The target is a putative beta-lactamase-inhibitor-like protein from Pontibacter with a PepSY-like domain, and the sequence used may be only one domain of it.

Target sequence: MKLMTMSFLAASFFSLSTLPFIDQDQDIPQSEVPSVVLNALSSAYPNAASVEWEKVKDIYEAEFDIDTKEYTVQLSATGTILQTKQDLGDTELPEAVKSAIAANYKNYKLDDADLLEKDGRQYYQVELDGRLKDKKLVLDAAGKEQNNVSYWD

The site was strongly acidic. Its strands displayed Glu52, Glu54, Glu63, Asp65, Glu70, Asp87, Asp111 and Asp112, while neighbouring loops contributed Asp25, Asp27 and Thr68. The starting binder was a 64-residue minibinder with two helices rich in arginine and lysine.

Starting design: QQQVRQKLKQLFKQRRRLRRQLRRFMRQNPGGGNREIRRIKKQMKQRLKEMRREMEELAQEIAQ

Computed backbone of the complex, before any changes:
Amino acid sequence: MKLMTMSFLAASFFSLSTLPFIDQDQDIPQSEVPSVVLNALSSAYPNAASVEWEKVKDIYEAEFDIDTKEYTVQLSATGTILQTKQDLGDTELPEAVKSAIAANYKNYKLDDADLLEKDGRQYYQVELDGRLKDKKLVLDAAGKEQNNVSYWD
Amino acid sequence: QQQVRQKLKQLFKQRRRLRRQLRRFMRQNPGGGNREIRRIKKQMKQRLKEMRREMEELAQEIAQ
């Protein structure tokens, strides 16, 4: 095992100007995606374009865009949609969510927001940037934190 | 108009690649890590936000 080689690869990651041109080996080709999974995605998102696939253990993740919104969809190998998320801008969060963040996390800046759909329910997951560390929250539309719902990275 | 659509398509692909790289970086560095790791995360996230805003502006130009 050559630990120095692994550290050098991590150091190379700091050169952001060259990173967009390095295609990592984490994608799988569509030909390796079960047809039941492909059909499930196309039925739910018929307008998805340029779908990119990853396999994480026995779970398939699709990334694509529709209009100006980016989606990530997680599917089982049998074509069940397990959860989805779509990027949100600051203005796309419900006012109740923005108010709850402002009231309860005064020294944090909103860094990232997604609309999360899981188990037939919608949530708002946010990452807040703090001076010393970040916070990852999942809230409902009324701004109530949902401790039983995991933030999806 | 075709220049705008082409640029928008390029930005989608570039942003998707950067988001994937950030996801891998975060998986390799759970818990936020040290100061340098946090700086890199912030730089990547800031670039993603900038790209999103540019994409929204281009989409508005196409819609007009």
């Amino acid at each position: 095992m050559k630990l120095m080689t692994m550290s050098f690869l991590a150091a190379s990651f700091f050169s952001l100007s060259t990173l967009p041109f390095i295609d990592q080996d984490q994608d799988i080709p569509q030909s390796e995606v079960p047809s039941v999974v492909l059909n499930a995605l196309s039925s739910a998102y018929p307008n998805a374009a340029s779908v990119e696939w990853e396999k994480v253990k026995d779970i398939y993740e699709a990334e694509f865009d529709i209009d100006t919104k980016e989606y990530t969809v997680q599917l089982s190998a049998t074509g069940t949609i397990l959860q989805t998320k779509q990027d949100l801008g600051d203005t796309e969060l419900p006012e109740a969510v923005k108010s709850a963040i402002a009231a309860n996390y005064k020294n944090y800046k909103l860094d990232d927001a997604d609309l999360l759909e899981k188990d037939g329910r919608q949530y708002y997951q946010v990452e807040l940037d703090g001076r010393l560390k970040d916070k990852k929250l999942v809230l409902d539309a009324a701004g109530k934190e949902q401790n039983n719902v995991s933030y999806w990275d | 108009q075709q220049q705008v659509r082409q640029k928008l398509k390029q930005l989608f692909k570039q942003r998707r690649r950067l988001r994937r790289q950030l996801r891998r970086f975060m998986r390799q560095n759970p818990g936020g890590g040290n100061r340098e790791i946090r700086r890199i995360k912030k730089q990547m996230k800031q670039r993603l936000k900038e790209m999103r805003r540019e994409m929204e502006e281009l989409a508005q130009e196409i819609a007009q």

All structures and binding effects described here were computed, and none was measured in a laboratory.

## Variant 1: positions 20 and 49

With p.Arg20Lys/p.Lys49His, predicted binding was unchanged, and the starting design was retained. On the binder's first helix, Lys20 preserved arginine's salt bridges to target Asp27 and Glu52 but not to Glu63. On the second, His49 replaced a salt bridge to target Asp111 with a hydrogen bond. Both side chains still had acidic partners, which may explain the tolerance.

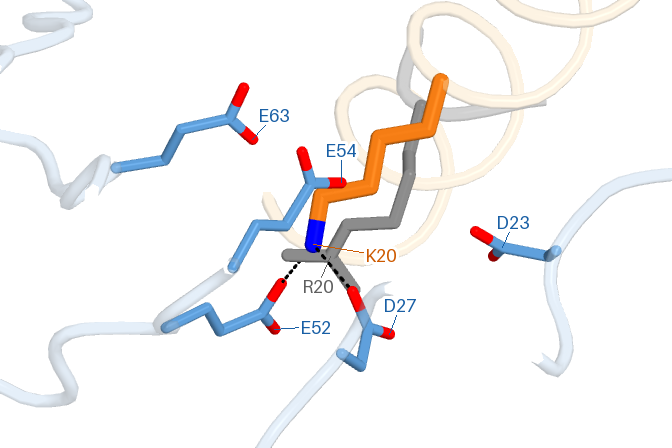
The p.Arg20Lys mutation near target Asp27, Glu52 and Glu63, with the old side chain gray, the new one orange and target residues blue. Throughout, dashed lines are the polar contacts of just the one model drawn; the text goes by what most predictions agree on, which may be fewer bonds.

## Variant 2: positions 12 and 55

The pair p.Phe12Met/p.Met55His improved predicted binding and became the best design so far. Binder Phe12 had rested against target Asp65 and Thr68; the flexible methionine also reached Lys69 and Glu70. On the second helix, Met55 had only grazed the target, whereas His55 hydrogen-bonded to the backbone of its Thr68. A closer fit around this loop plausibly helped, but the binder also shifted, and neither mutation was tested alone.

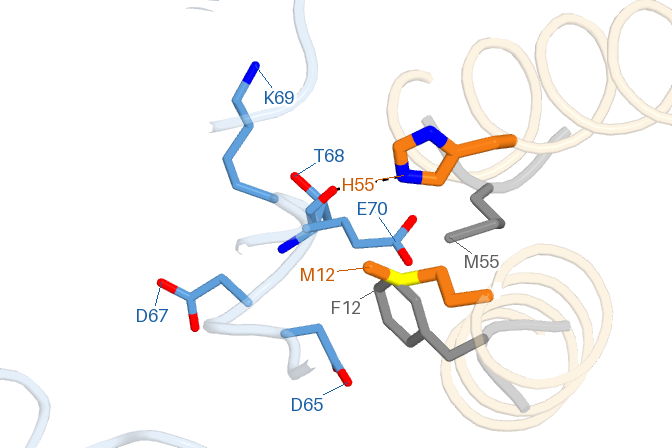
The p.Phe12Met/p.Met55His mutations beside target Asp65, Thr68, Lys69 and Glu70.

## Variant 3: positions 16, 19 and 52

The combination p.Arg16Lys/p.Arg19Asn/p.Arg52Tyr was predicted to weaken binding greatly and was dropped. Binder Arg16 had formed salt bridges with target Glu52 and Asp65, Arg19 with Glu70, and Arg52 with Asp87 and Asp112. The variant could not be placed reliably, so its contacts were unknown. Disturbing charge pairs on both helices was a likely cause.

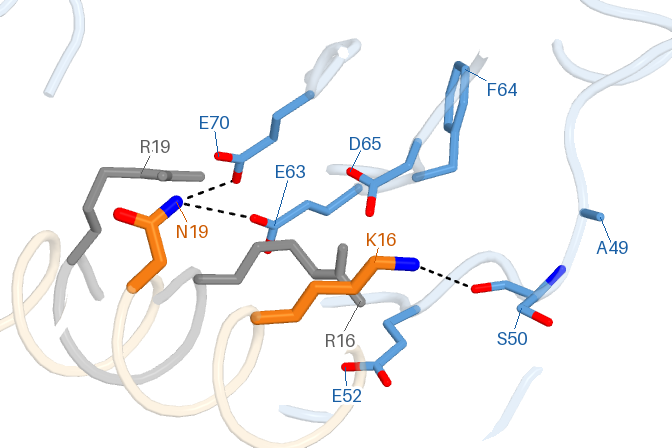
The p.Arg16Lys/p.Arg19Asn mutations, with target Glu52, Glu63, Asp65 and Glu70.

## Variant 4: position 52

Predicted binding was reduced by p.Arg52Thr, which was not kept. From the second helix, the binder's arginine had reached target Asp87 and Asp112 and hydrogen-bonded to the Leu88 backbone. Threonine made no lasting contact, and the binder moved. It was presumably too short to span the gap, besides lacking the charge.

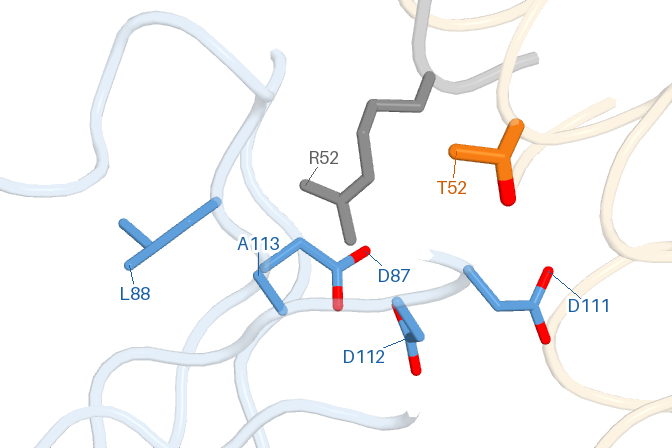
The p.Arg52Thr mutation opposite target Asp87, Leu88 and Asp112.

## Variant 5: positions 19 and 20

Introducing p.Arg19Lys/p.Arg20Glu reduced predicted binding, and the pair was discarded. Binder Lys19 traded arginine's partner, target Glu70, for Asp87 and Asp112 as the binder repositioned. Glu20 lost the salt bridges to target Asp27, Glu52 and Glu63 and put a negative charge near Glu63. That repulsion seemed the likelier culprit, although it was not isolated.

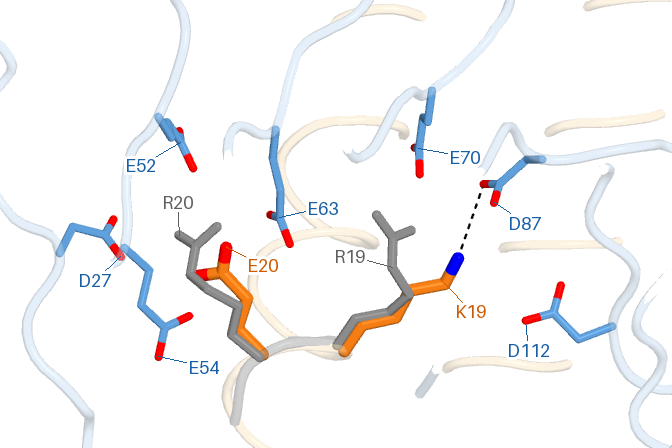
The p.Arg19Lys/p.Arg20Glu mutations among target Asp27, Glu52, Glu63, Glu70, Asp87 and Asp112.

## Variant 6: position 44

The mutation p.Met44Phe left predicted binding essentially unchanged and was not adopted. Met44, on the binder's second helix, had no persistent partner. In a shifted complex, phenylalanine lay against Leu19 in the target's hydrophobic N-terminal stretch, and binder Lys41 and Lys45 gained salt bridges to target Asp134 and Asp111. Why these additions brought no benefit was unclear.

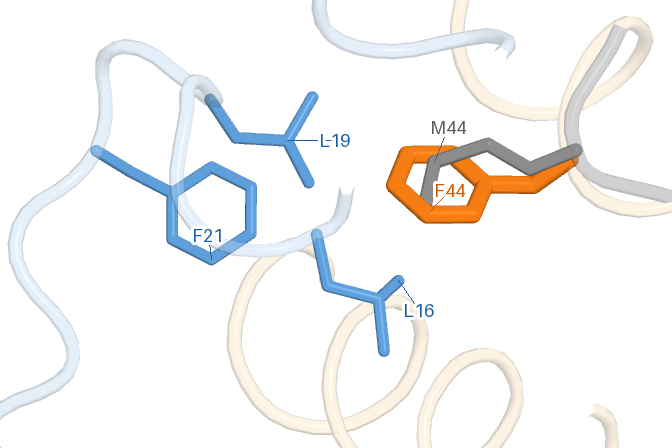
The p.Met44Phe mutation near target Leu16, Leu19 and Phe21.

## Variant 7: position 16

On its own, p.Arg16Lys was predicted to weaken binding, so arginine stayed. Binder Arg16 had bridged target Glu52 and Asp65 while lying against Glu63; lysine held only Asp65. Because the charge was conserved, the loss suggested a need for arginine's longer reach and broad guanidinium group, which can engage several carboxylates at once.

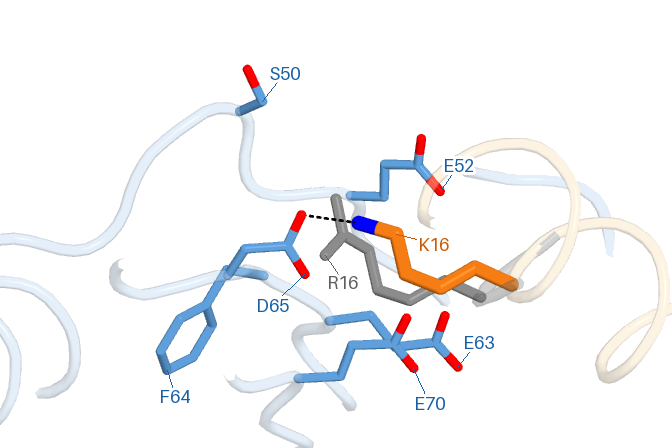
The p.Arg16Lys mutation facing target Glu52, Glu63 and Asp65.

## Variant 8: position 24

Predicted binding was about the same with p.Arg24Tyr, and the mutation was set aside. Arg24, late in the binder's first helix, had formed salt bridges with target Asp23 and Glu54. Tyrosine gave these up, kept contact with target Gln26 and added Ile22. The ring's packing may have compensated, or these charge pairs may have contributed little.

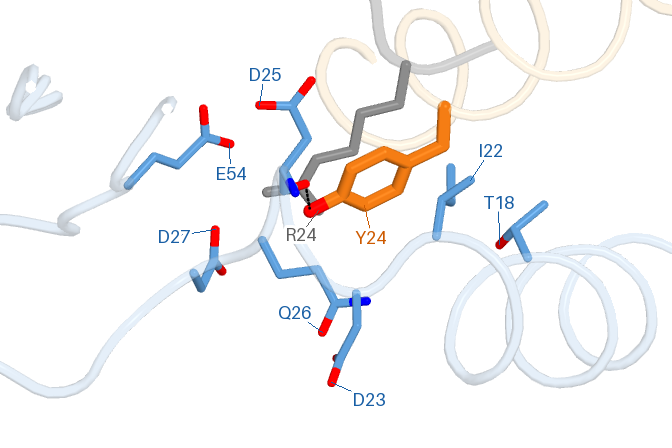
The p.Arg24Tyr mutation near target Ile22, Asp23, Gln26 and Glu54.

## Variant 9: position 59

With p.Ala59Val, predicted binding improved, giving a new best design so far. Near the end of the binder's second helix, both alanine and valine touched target Thr68. Valine's extra methyl groups probably filled the space beside the threonine more fully. A salt bridge also appeared between binder Arg5 and target Asp67, on the same loop.

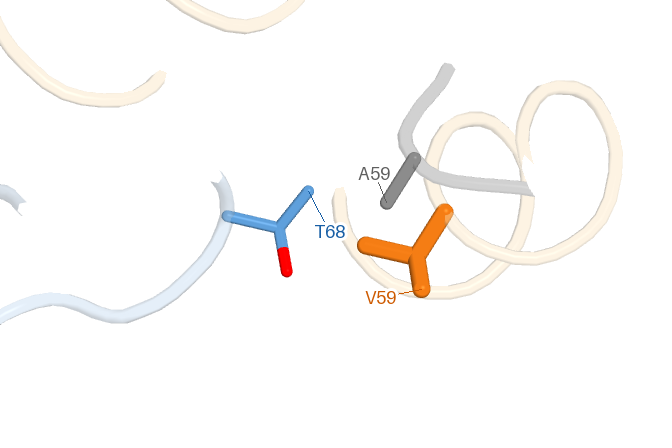
The p.Ala59Val mutation beside target Thr68.

## Variant 10: position 52

The single mutation p.Arg52Tyr sharply reduced predicted binding and was rejected. Binder Arg52 had been pairing with target Asp90 and Asp112 and hydrogen-bonding to the Leu88 backbone. Tyrosine merely brushed target Leu88, Gly89 and Asp90, and binder Glu56 lost its hydrogen bond to the Asp90 backbone. Together with the threonine result, this suggested that the pocket needed a long, charged hydrogen-bond donor, for which bulk was no substitute.

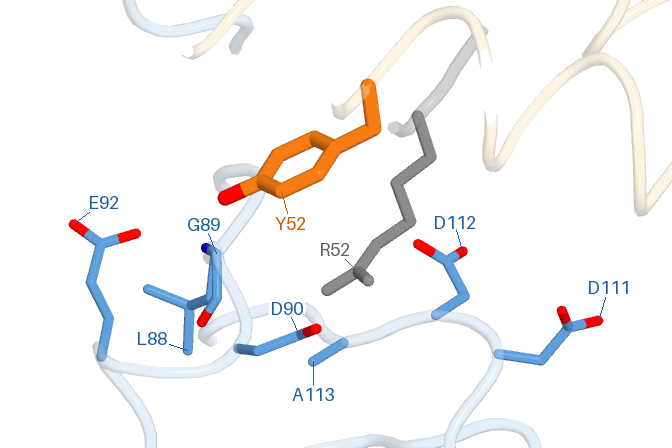
The p.Arg52Tyr mutation opposite target Leu88, Gly89, Asp90 and Asp112.

## Variant 11: positions 31 and 37

The pair p.Gly31Asp/p.Ile37Val made no appreciable difference to predicted binding and was not carried forward. Binder position 31 lay in the connecting loop and position 37 in the second helix, and neither engaged the target consistently before or after. The complex adjusted, with small gains and losses elsewhere that apparently balanced.

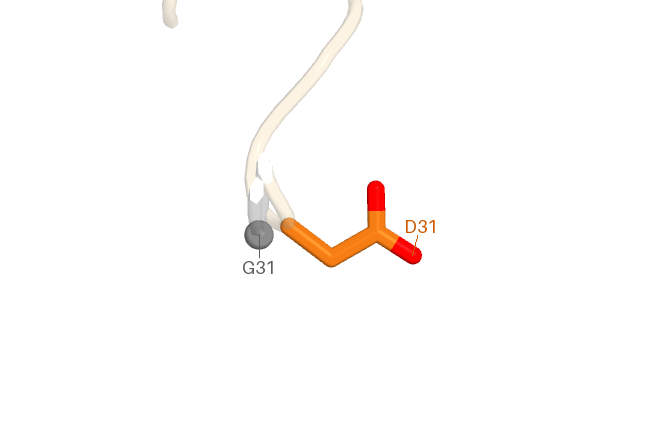
The p.Gly31Asp mutation, with the old binder laid onto the new pose and no target residue close enough to draw.

## Variant 12: positions 16, 17 and 19

Predicted binding fell steeply with p.Arg16Gln/p.Arg17Asn/p.Arg19Lys, and the set was abandoned. On the binder's first helix, Arg16 had paired with target Glu52 and Asp65, Arg17 with Glu52, and Arg19 with Glu70 and Asp87. No trustworthy arrangement emerged for the variant. Neutral amides cannot form salt bridges, which offered a plausible explanation without apportioning the loss.

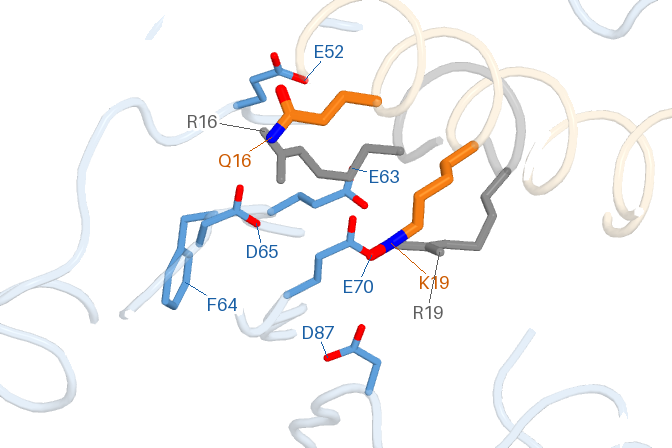
The p.Arg16Gln/p.Arg19Lys mutations, with target Glu52, Asp65, Glu70 and Asp87.

## Variant 13: positions 13, 38 and 62

Together, p.Lys13Leu/p.Arg38Met/p.Ile62Leu were predicted to strengthen binding, and this became the best design so far. Binder Leu13 skimmed target Ser50 and Glu52, where lysine had made no stable contact. Position 38 remained unengaged, and Leu62, like isoleucine, only grazed target Thr68.

Elsewhere, binder Lys9 and Arg24 gained salt bridges to target Asp65 and Asp25, and Arg16 hydrogen-bonded to the Ser50 backbone, while Arg19 lost target Glu70. The mutated residues' own contacts explained little, so the benefit may have been indirect, and it could not be assigned to any one mutation.

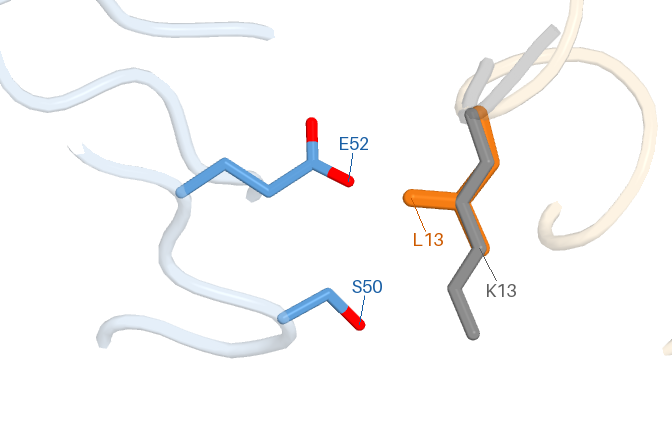
The p.Lys13Leu mutation near target Ser50 and Glu52.

## Variant 14: positions 12, 20 and 62

The combination p.Met12Phe/p.Arg20Leu/p.Leu62Arg greatly reduced predicted binding and was not kept. The binder docked differently, with Phe12 against target Glu52, Glu63, Phe64 and Asp65, away from methionine's partners Thr68, Lys69 and Glu70. Binder Leu20 gave up arginine's salt bridges to target Asp27, Glu52, Glu54 and Glu63, hardly reaching Glu54. Binder Arg62 brushed target Asp67 instead of Thr68. Losing the charge at position 20 probably mattered, though the other mutations could have contributed.

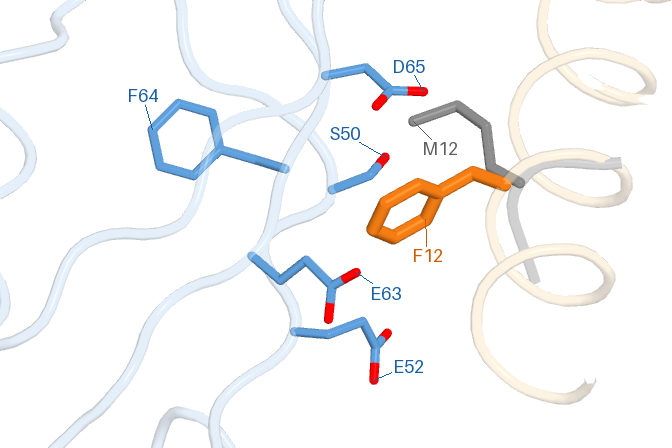
The p.Met12Phe mutation near target Glu52, Glu63, Phe64 and Asp65, with the old binder laid onto the new pose.

## Variant 15: position 31

Tested alone, p.Gly31Asp left predicted binding unchanged, and glycine was retained. This binder loop position again stayed clear of the target, although binder Arg15 picked up a salt bridge to target Asp112. An added negative charge was apparently tolerable at a distance from the acidic surface.

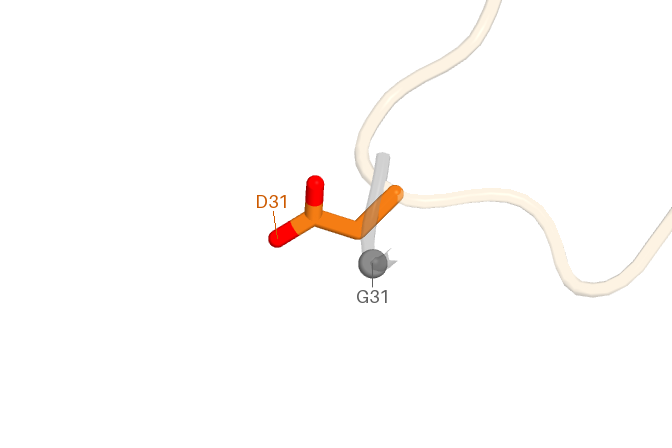
The p.Gly31Asp mutation, with no target residue near enough to be shown.

## Variant 16: positions 44 and 60

Predicted binding held level with p.Met44Phe/p.Gln60Ala, and neither mutation was adopted. Both replaced unengaged residues on the binder's second helix; Phe44 lightly touched target Leu19 and Ile22, and Ala60 found no partner. As the binder shifted, its Lys41 and Lys45 gained salt bridges while its Arg52 lost target Leu88 and Asp90, perhaps an even trade.

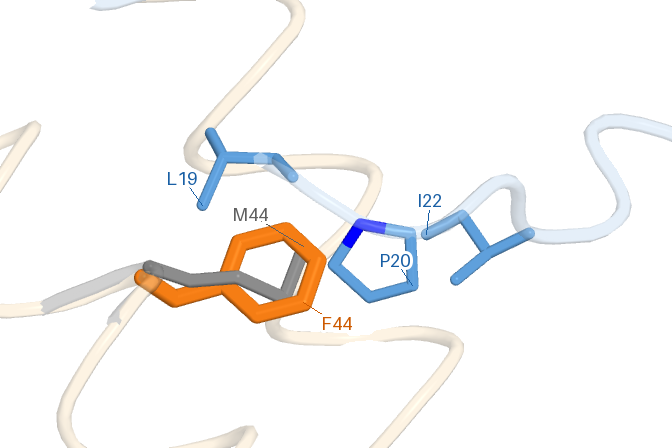
The p.Met44Phe mutation near target Leu19, Pro20 and Ile22, with the old binder laid onto the new pose.

## Variant 17: positions 16 and 23

The pair p.Arg16His/p.Arg23His was predicted to weaken binding severely and was discarded. Binder Arg16 had linked target Glu52, Asp65, Glu70 and the Ser50 backbone, while Arg23 had paired with target Asp25 and Glu54. The variant's placement was too uncertain to interpret. Histidine is shorter and mostly neutral at physiological pH, so it probably could not sustain these networks.

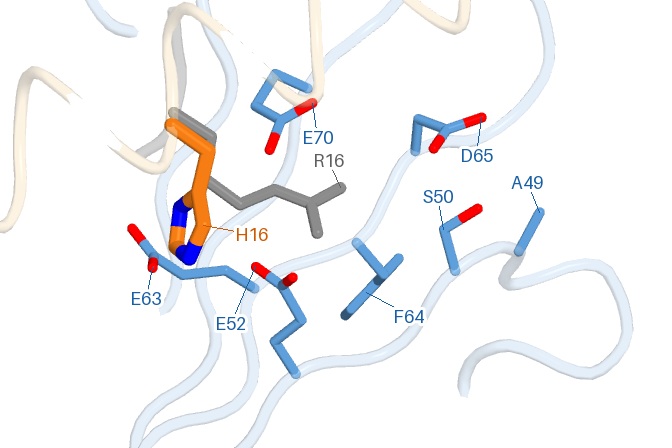
The p.Arg16His mutation near target Ser50, Glu52, Asp65 and Glu70, with the variant laid onto the earlier design's pose.

## The resulting design

The best design overall was variant 13, carrying p.Phe12Met/p.Lys13Leu/p.Arg38Met/p.Met55His/p.Ala59Val/p.Ile62Leu. Its predicted binding was far better than the starting design's, and its interface was modelled with confidence.

Final design: QQQVRQKLKQLMLQRRRLRRQLRRFMRQNPGGGNREIMRIKKQMKQRLKEMRREHEELVQELAQ

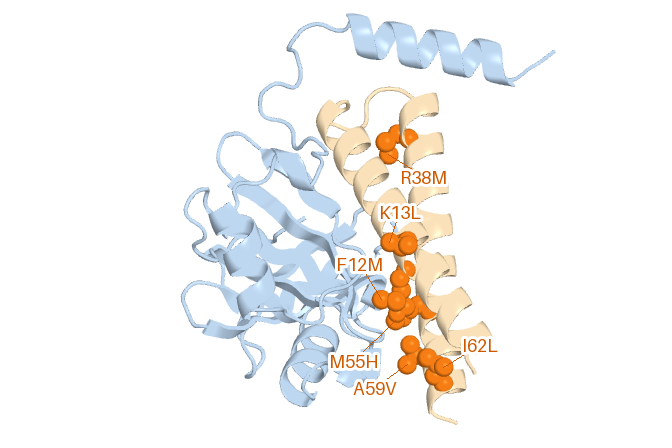
The whole final complex, with the target pale blue, the binder pale orange and side chains differing from the start as orange spheres.

## What this target wants from a binder

The predictions favored long, positive side chains aimed into the target's acidic clusters. The clearest cases were binder Arg16, between target Glu52, Asp65 and Glu70, where even lysine fell short, and binder Arg52, at target Leu88, Asp90 and Asp112, where threonine and tyrosine both did. Binder position 20 appeared to need a positive charge, with lysine tolerated in the one pair tested. Binder Arg15, Arg17, Arg19, Arg23, Lys45 and Lys49 extended the network, though their separate contributions were not established.

Around the target's Thr68 loop, the predictions favored close packing and backbone hydrogen bonding, supplied by binder Val59 and the jointly introduced Met12 and His55. More positive charge was not always needed: the binder lost Lys13 and Arg38 in an improved variant, and position 24 accepted tyrosine. Mutations in the binder's loop or toward the target's hydrophobic N-terminal stretch brought no predicted gain. The changes to avoid were shortening or neutralizing binder Arg16 and Arg52 and, probably, placing an acidic or hydrophobic side chain at binder position 20.